Q: The target is a YozE SAM-like domain-containing protein from Sphingomonas: MQQQFGGWLVTQKGRIDWIGQLADSAARDPRFPQRADPDGVRAHLIARGADGDMFEMLDDAEREWRRGA

The starting antibody Fv, numbered sequentially along each chain, is: VH: QVQLQQSGPRLVRPSQTLSLTCAISGDSVSNSRAAWSWIRQSPSRGLEWLGRTYYGYPWFNDYAVSVKSRITVNPDTSRNQFTLQLNSVTPEDTALYYCARMQRNFPSYGAGYFDYWGQGTLVTVSS VL: QSALTQPASVSGSPGQSITISCTGTSSDIGDLDAVNWYQQHPDKAPKVLLYEVSKRPSGVSSRFSGSKSGNTASLTISGLQAEDQADYHCSSKTDGDTYVFGGGTKLTVL

This is the structural model for those sequences.
């Protein structure tokens, strides 16, 4: 079974690129929804008051996750 | 090291536009891990965050509700600076104005703290 | 009127511990762990002491500590020293992508 998007994103911590920036924050967030799909993660970022560019990073991460799935 | 150098007039008449410039050395205004803010300080109001600009594909702006209808913060990548324009000023806009860099994306989802500040510009709004 | 409420002043003697409170609404403080504390000496710009409620930047003494409970954040200074005499400001990111400051607290070291 494919890893859920939220859990996959947390595993991307330590990357030096844009996705790594978002992943580092997600890995430090004890409430991060590791079992969520991309829409569930997006809803979490909205609820946490994320800056607008985090959603562009999220879109890039989703595209990469779907390609590797 | 990062330095922020402010410039602009210190006296502005009521109803006019207050314009200030913050020149950046040691960093780029288009650094996506930073946000560029204006903050003012007065004895009666203390510190008051006014607004910011940041590059996050594309450029974003956020403004305090109290000034949102009158404020513009713009980057200038060619001169590596950013500006404040505050329209229709009144004597209540008299304050010490700072520009400041905010480290963002760490350790939260874009929130951060103001790690570098300009020298401050005392602006008086008076006839 | 500041969005965050701080005591106007606090005092202590060298070696004592003091605590400065910062209270707001759930949207200003309670929902996010985005409370920062700044120290400001006369005629100088503020300098960050703590971020994300309790984290210290490199170079900030462990005598400074922070906590949050509900809608109230606290800065504690242990082992008070003369150079701690300054103004202290809390700030937070709001749910609306804006930032707010407290009114400031003047600390006097007796």
């Amino acid at each position: 079974m494919q890893q859920q998007f939220g859990g996959w994103l947390v595993t991307q911590k330590g990357r030096i690129d844009w996705i790594g920036q978002l992943a580092d924050s997600a890995a430090r967030d004890p409430r991060f929804p590791q079992r969520a799909d991309p829409d569930g993660v997006r809803a979490h970022l909205i609820a946490r008051g994320a800056d607008g560019d985090m959603f562009e990073m999220l879109d890039d991460a989703e595209r990469e996750w779907r390609r590797g799935a | 090291q990062v330095q922020l150098q402010q410039s602009g007039p210190r006296l502005v008449r009521p109803s006019q536009t207050l314009s200030l410039t913050c020149a950046i050395s040691g960093d780029s205004v288009s650094n996506s891990r930073a946000a560029w803010s204006w903050i003012r300080q007065s004895p009666s109001r203390g510190l008051e965050w006014l607004g910011r600009t940041y590059y996050g594909y594309p450029w974003f702006n956020d403004y305090a509700v109290s000034v949102k209808s009158r404020i513009t913060v713009n980057p200038d990548t060619s001169r590596n600076q950013f500006t404040l324009q505050l329209n229709s000023v009144t004597p209540e806009d008299t304050a010490l104005y700072y520009c400041a860099r905010m480290q963002r994306n760490f350790p939260s989802y874009g929130a951060g703290y103001f790690d570098y500040w300009g020298q401050g510009t005392l602006v008086t709004v008076s006839s | 009127q500041s969005a965050l409420t701080q005591p106007a002043s606090v005092s202590g003697s060298p070696g004592q511990s003091i605590t400065i409170s910062c209270t707001g609404t759930s949207s200003d403080i309670g929902d996010l762990d985005a409370v920062n504390w700044y120290q400001q000496h006369p005629d100088k710009a503020p300098k960050v002491l703590l971020y994300e409620v309790s984290k210290r930047p490199s170079g900030v003494s462990s005598r400074f500590s922070g906590s949050k409970s509900g809608n109230t954040a606290s800065l504690t200074i242990s082992g008070l020293q003369a150079e701690d005499q300054a103004d202290y400001h809390c700030s937070s990111k709001t749910d609306g992508d804006t930032y707010v400051f407290g009114g400031g607290t003047k600390l006097t070291v007796l």

A: The structures and binding effects here are predictions, so experiments might show something different.

Q: Is the interaction with the target likely to be reinforced by heavy Pro58Arg?

A: Yes, likely reinforced, and greatly. The starting antibody has no reliably predicted placement on the target. With the swap it gains one, in which Arg58 in CDR-H2 forms a salt bridge with Glu56 on a target helix. Proline offers no such charge and restricts the backbone, so either difference may matter. This becomes the working design.

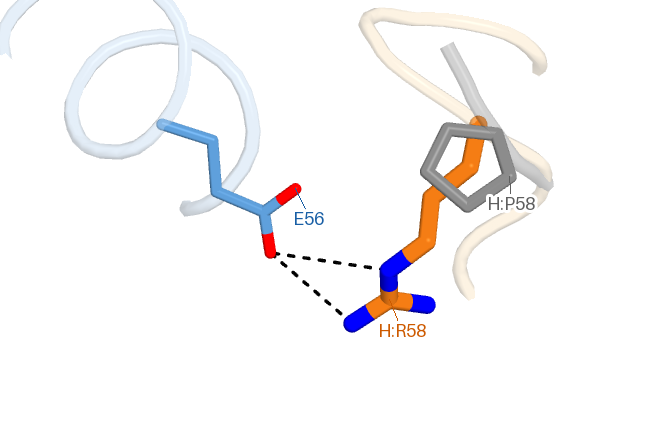
Heavy Pro58Arg beside target Glu56, with the old side chain gray, the new one orange and the target blue. The close-ups each come from a single predicted structure, whose polar contacts are dashed; the text follows the consensus of the predictions, so the two can differ.

Q: Is the heavy Tyr54Asn/Tyr57Trp/Arg58Val/Tyr109Val variant a stronger binder than the working design?

A: No, it is predicted to be far weaker. In the working design, Tyr54 hydrogen-bonds to the backbone of target Gly52 and Asp53, while Tyr57 lies against target Trp18 and hydrogen-bonds to Asp60. Tyr109 in CDR-H3 nestles between target helices. Replacing all three along with Arg58 leaves no dependable binding arrangement, and the blame cannot be divided among the swaps.

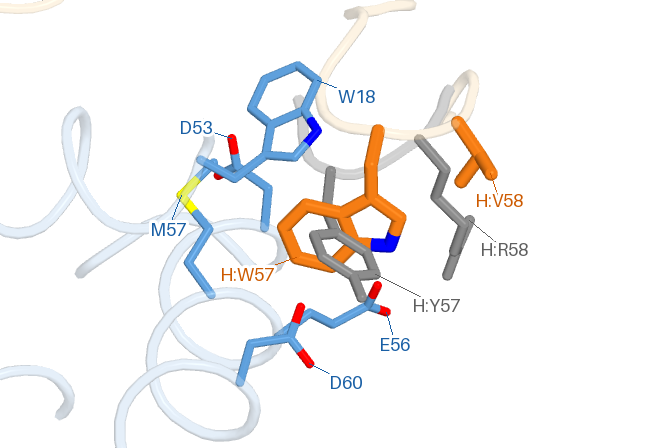
Heavy Tyr57Trp/Arg58Val near target Trp18, Glu56 and Asp60.

Q: How would you describe the impact of light Lys93Tyr on binding?

A: Strongly negative, most likely. Lys93 in CDR-L3 reaches a target loop, forming a salt bridge with Asp51 and a hydrogen bond to the Gly49 backbone. With tyrosine, the antibody's placement becomes uncertain. A bulky neutral ring may fit this loop less well than a slender, positive side chain.

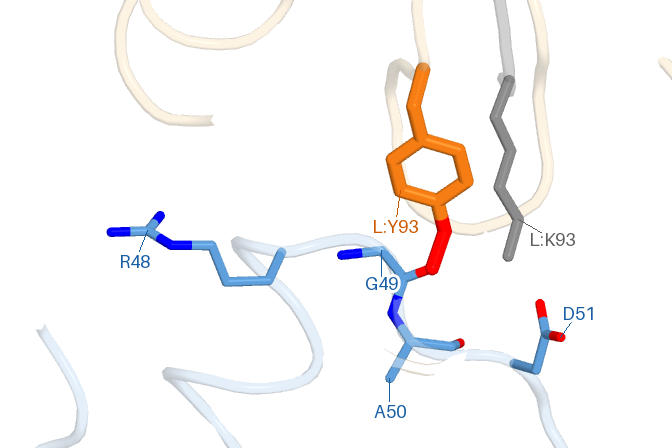
Light Lys93Tyr beside target Arg48, Gly49, Ala50 and Asp51.

Q: Evaluate how heavy Arg52Asn affects this binder compared with the working design.

A: It probably underperforms by a wide margin. Arg52 in CDR-H2 also pairs with target Asp51. Asparagine is shorter and uncharged, so it cannot supply that salt bridge, which may explain why no convincing complex emerges.

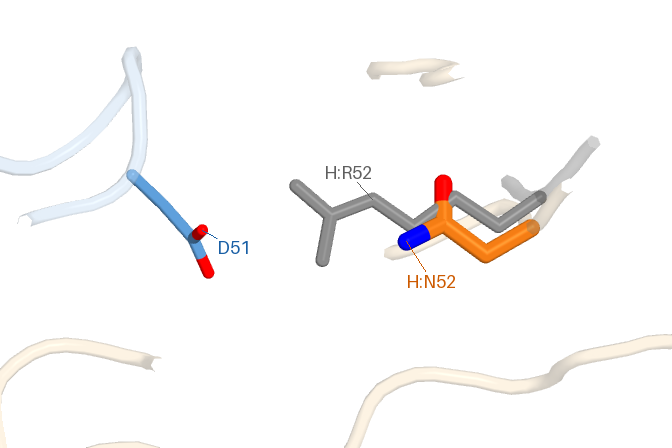
Heavy Arg52Asn beside target Asp51.

Q: Comment on whether heavy Gly56Asp favours or disfavours binding to the target.

A: It is predicted to disfavour binding sharply. Gly56 in CDR-H2 only grazes target Trp18, Asp53 and Met57, and the variant has no trustworthy bound structure. Aspartate would bring negative charge near target Asp53, but any side chain might crowd this spot or strain the loop.

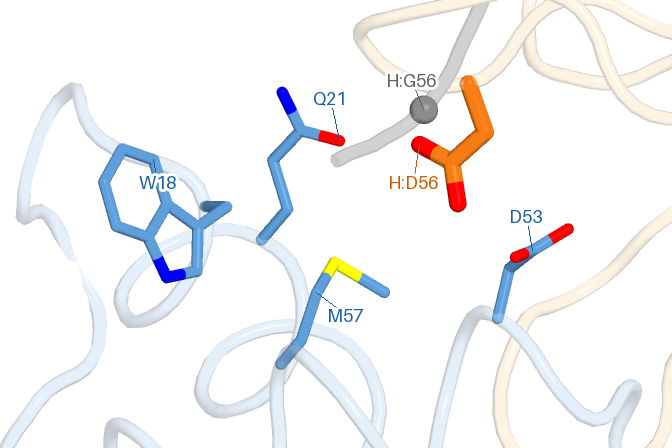
Heavy Gly56Asp among target Trp18, Gln21, Asp53 and Met57.

Q: Is the interaction likely to be reinforced by heavy Phe60Arg/Phe106Lys/Pro107Tyr/Gly110Leu?

A: No, likely much undermined. In CDR-H2, Arg60 keeps phenylalanine's packing against target Gly52 and Asp53 and adds a salt bridge to Glu56. In CDR-H3, however, position 106 stops resting on target Arg28, position 107 loses its backbone hydrogen bond to target Arg48, and Leu110 makes only glancing contact.

The unchanged heavy Tyr54 and Tyr109 also lose hydrogen bonds to the target backbone. These losses plausibly outweigh the new charge pair, though no swap is tested alone.

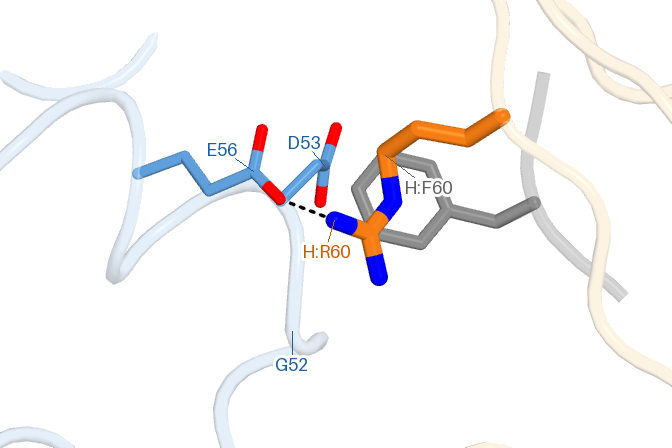
Heavy Phe60Arg beside target Gly52, Asp53 and Glu56.

Q: Is the heavy Tyr109Arg variant a stronger binder than the working design?

A: No, it is expected to be much weaker. Tyr109 fills a pocket lined by target Leu22, Ser25, Ala26, His44, Leu45, Arg48 and Ala50. It hydrogen-bonds to target Asp29, and its backbone pairs with that of target Asp51. Arginine could in principle attract Asp29, yet the prediction settles on no clear complex. This partly hydrophobic pocket seems to suit a ring with a polar tip.

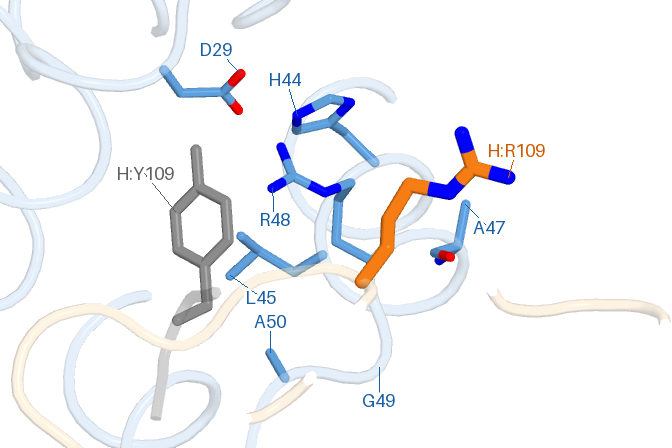
Heavy Tyr109Arg near target Asp29, His44, Leu45 and Arg48.

Q: How would you describe the impact of heavy Gly56Arg?

A: Very negative, most likely. Glycine's faint contacts with target Trp18, Asp53 and Met57 again give way to an uncertain placement. Since both charges fare badly, limited room or a need for glycine's backbone flexibility is a better explanation than charge.

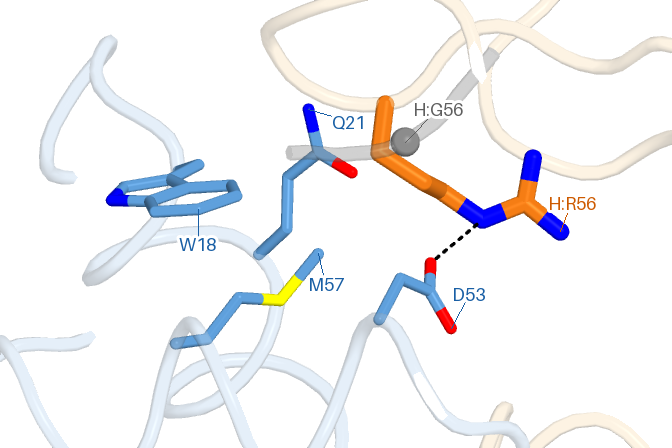
Heavy Gly56Arg among target Trp18, Gln21, Asp53 and Met57.

Q: Evaluate heavy Arg104Tyr against the working design.

A: It probably falls far short. Arg104 in CDR-H3 forms salt bridges with both Asp51 and Asp53, where a target loop runs into a helix. Tyrosine can donate a hydrogen bond but cannot balance those charges, and the variant finds no reliable fit.

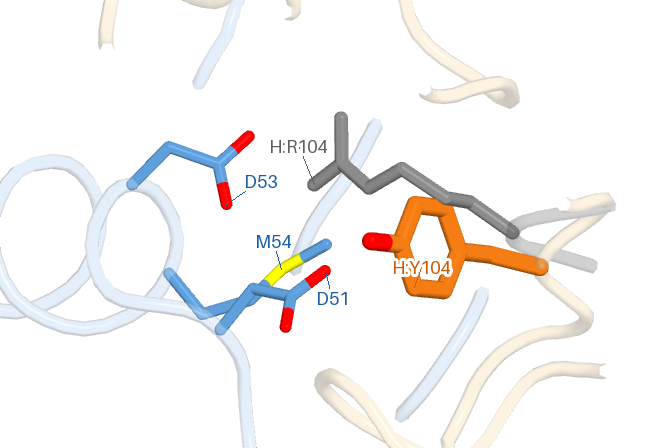
Heavy Arg104Tyr near target Asp51, Asp53 and Met54.

Q: Does heavy Arg104His favour or disfavour binding?

A: It strongly disfavours binding in the prediction, leaving the bound arrangement unclear. Histidine is shorter than arginine and mostly uncharged at neutral pH, so it is probably a poor partner for the same target aspartates.

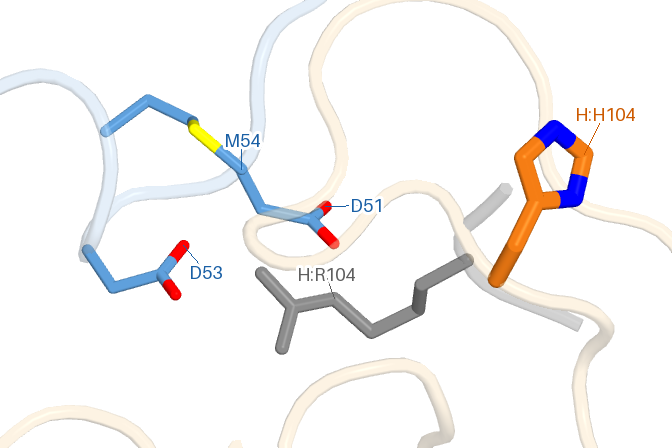
Heavy Arg104His near target Asp51, Asp53 and Met54.

Q: Is the interaction likely to be reinforced by heavy Tyr54Lys/Tyr57Trp/Tyr109Ile/Gly110Met?

A: No, likely severely undermined. The swaps remove the tyrosines that hydrogen-bond to target Gly52, Asp53, Asp60 and Asp29, and add bulk where Gly110 skims target Asp51 and Met54. There is no dependable structure to inspect. Losing the Tyr109 ring is a reasonable suspect, but this design does not isolate it.

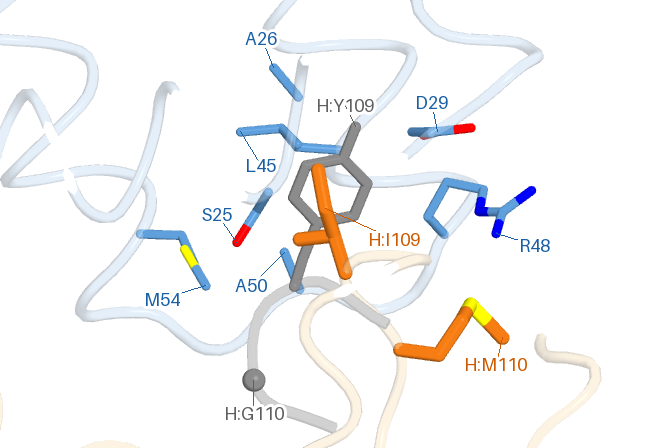
Heavy Tyr109Ile/Gly110Met near target Ser25, Asp29, Leu45 and Met54.

Q: Is the light Lys93Glu variant a stronger binder than the working design?

A: No, it is modelled as far weaker. Glutamate would put a negative charge where lysine meets target Asp51 and the Gly49 backbone. Repulsion is plausible, though the variant's placement is too uncertain to show it. Neutral tyrosine also fares badly, so losing lysine's own contacts may matter too.

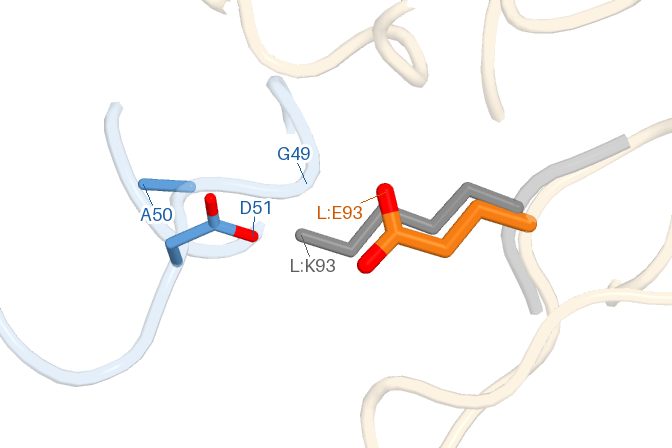
Light Lys93Glu beside target Gly49, Ala50 and Asp51.

Q: How would you describe the impact of heavy Arg52Lys/Tyr57Arg/Phe106Ser together with light Leu32Gln?

A: Strongly positive, most likely. Heavy Lys52 preserves the salt bridge to target Asp51. Heavy Arg57 still leans on target Trp18, gives up tyrosine's packing against Glu56 and Met57, and turns the hydrogen bond with Asp60 into a salt bridge. Heavy Ser106 trades packing against target Arg28 for a backbone hydrogen bond to Ser25. In CDR-L1, Leu32 rests on target Gly49, whereas Gln32 merely brushes target Arg48.

Elsewhere, heavy Arg104 and Asn105 gain packing against target Asp51 and Asp24 respectively. There are apparent costs: light Lys93 loses its salt bridge, and heavy Asp62 comes close to the like-charged Asp51. Better charge matching at heavy 57 may help, but the gain belongs to the group. All four swaps enter the working design.

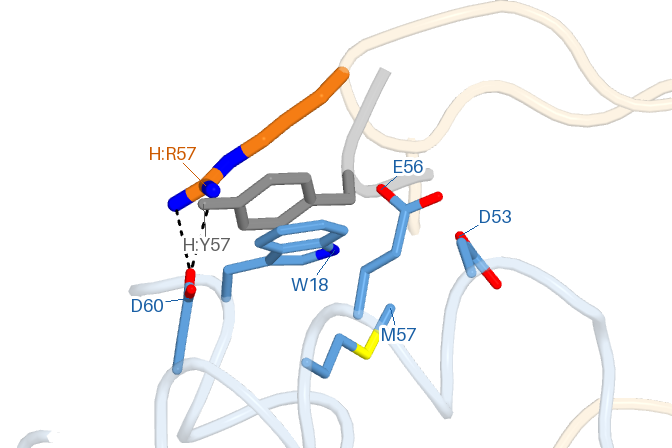
Heavy Tyr57Arg near target Trp18, Glu56, Met57 and Asp60.

Q: Evaluate heavy Arg57Trp/Ser106Ile/Gly110Tyr with light Gly96His against this working design.

A: It probably underperforms badly. Heavy Trp57 lies against target Trp18, Glu56 and Met57 but loses the Asp60 salt bridge. Heavy Ile106 loses the hydrogen bond to target Ser25, and heavy Tyr110 makes little contact for its size.

Light His96 gains contact with target Phe55, but the antibody shifts and heavy Ser32 loses its hydrogen bonds to target Gln21. The extra packing apparently does not repay the lost polar contacts.

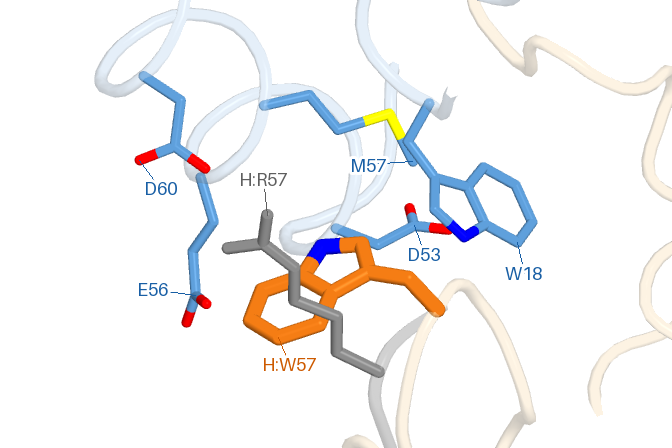
Heavy Arg57Trp near target Trp18, Glu56, Met57 and Asp60.

Q: Comment on whether heavy Lys52Arg/Ser108Met with light Glu52Gln/Lys93His favours or disfavours binding.

A: It is computed to disfavour binding greatly. Heavy Arg52 keeps the bridge to target Asp51, and light His93 stays against target Gly49. Light Gln52 in CDR-L2, however, loses glutamate's salt bridge to target Arg28.

Heavy Ser108 hardly meets the target, while Met108 reaches target Leu22, Ser25, Ala26, Phe32 and Leu45, largely the pocket that heavy Tyr109 occupies in the working design. The antibody shifts, perhaps because the two compete, though the swaps' separate effects are unknown.

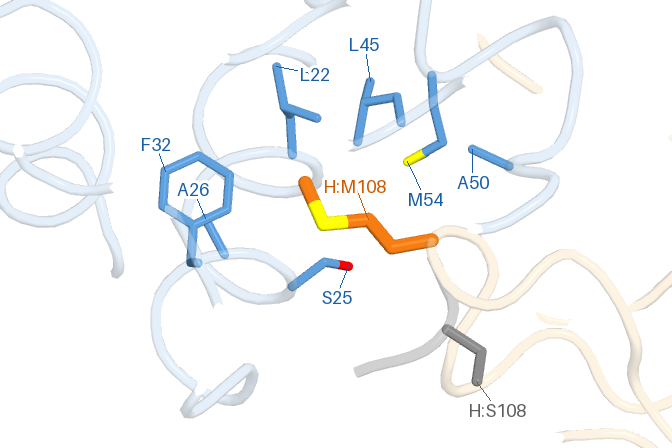
Heavy Ser108Met among target Leu22, Ser25, Ala26, Phe32 and Leu45.

Q: Is the interaction likely to be reinforced by heavy Arg104His in the current working design?

A: No, likely undermined by a large margin again. This time a complex is predicted, and His104 only grazes target Asp53, with both of arginine's salt bridges gone. Heavy Ser32 also loses its hydrogen bonds to target Gln21. A new salt bridge between light Asp31 and target Arg31 appears not to compensate.

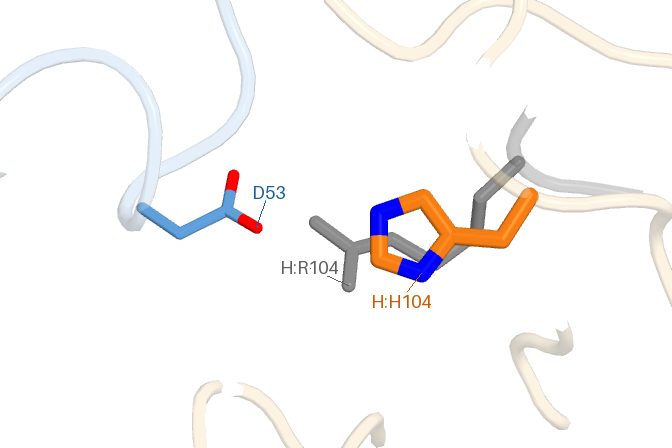
Heavy Arg104His beside target Asp53.

Q: Which design comes out best overall?

A: The one carrying heavy Arg52Lys/Tyr57Arg/Pro58Arg/Phe106Ser and light Leu32Gln. It has a confidently modelled interface and is predicted to bind far better than the start: VH: QVQLQQSGPRLVRPSQTLSLTCAISGDSVSNSRAAWSWIRQSPSRGLEWLGKTYYGRRWFNDYAVSVKSRITVNPDTSRNQFTLQLNSVTPEDTALYYCARMQRNSPSYGAGYFDYWGQGTLVTVSS VL: QSALTQPASVSGSPGQSITISCTGTSSDIGDQDAVNWYQQHPDKAPKVLLYEVSKRPSGVSSRFSGSKSGNTASLTISGLQAEDQADYHCSSKTDGDTYVFGGGTKLTVL

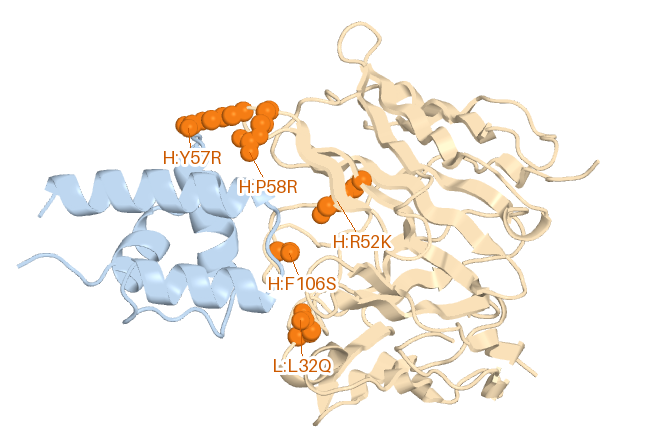
The whole final complex, with the target pale blue, the binder pale orange and side chains that differ from the start as orange spheres.

Q: What does this target want from a binder?

A: The predictions favour long, positive side chains facing its acidic stretch: heavy Arg104 for target Asp51 and Asp53, lysine or arginine at heavy 52 for Asp51, and heavy Arg58 for Glu56. Heavy Arg57 extends the pattern to target Asp60, and light Glu52 answers target Arg28, though the evidence for those two comes from combined swaps. The predictions also favour tyrosine at heavy 109 in the pocket between helices, glycine at heavy 56 and lysine at light 93, with heavy Tyr54 and Phe60 providing packing around target Asp53.

They argue against removing the positive charge at heavy 52 or 104, putting tyrosine or glutamate at light 93, and replacing heavy Gly56 or Tyr109. Added bulk at heavy 108 or 110 and tryptophan at heavy 57 appear only in designs predicted to bind much worse, but always alongside other swaps, so those warnings are less certain.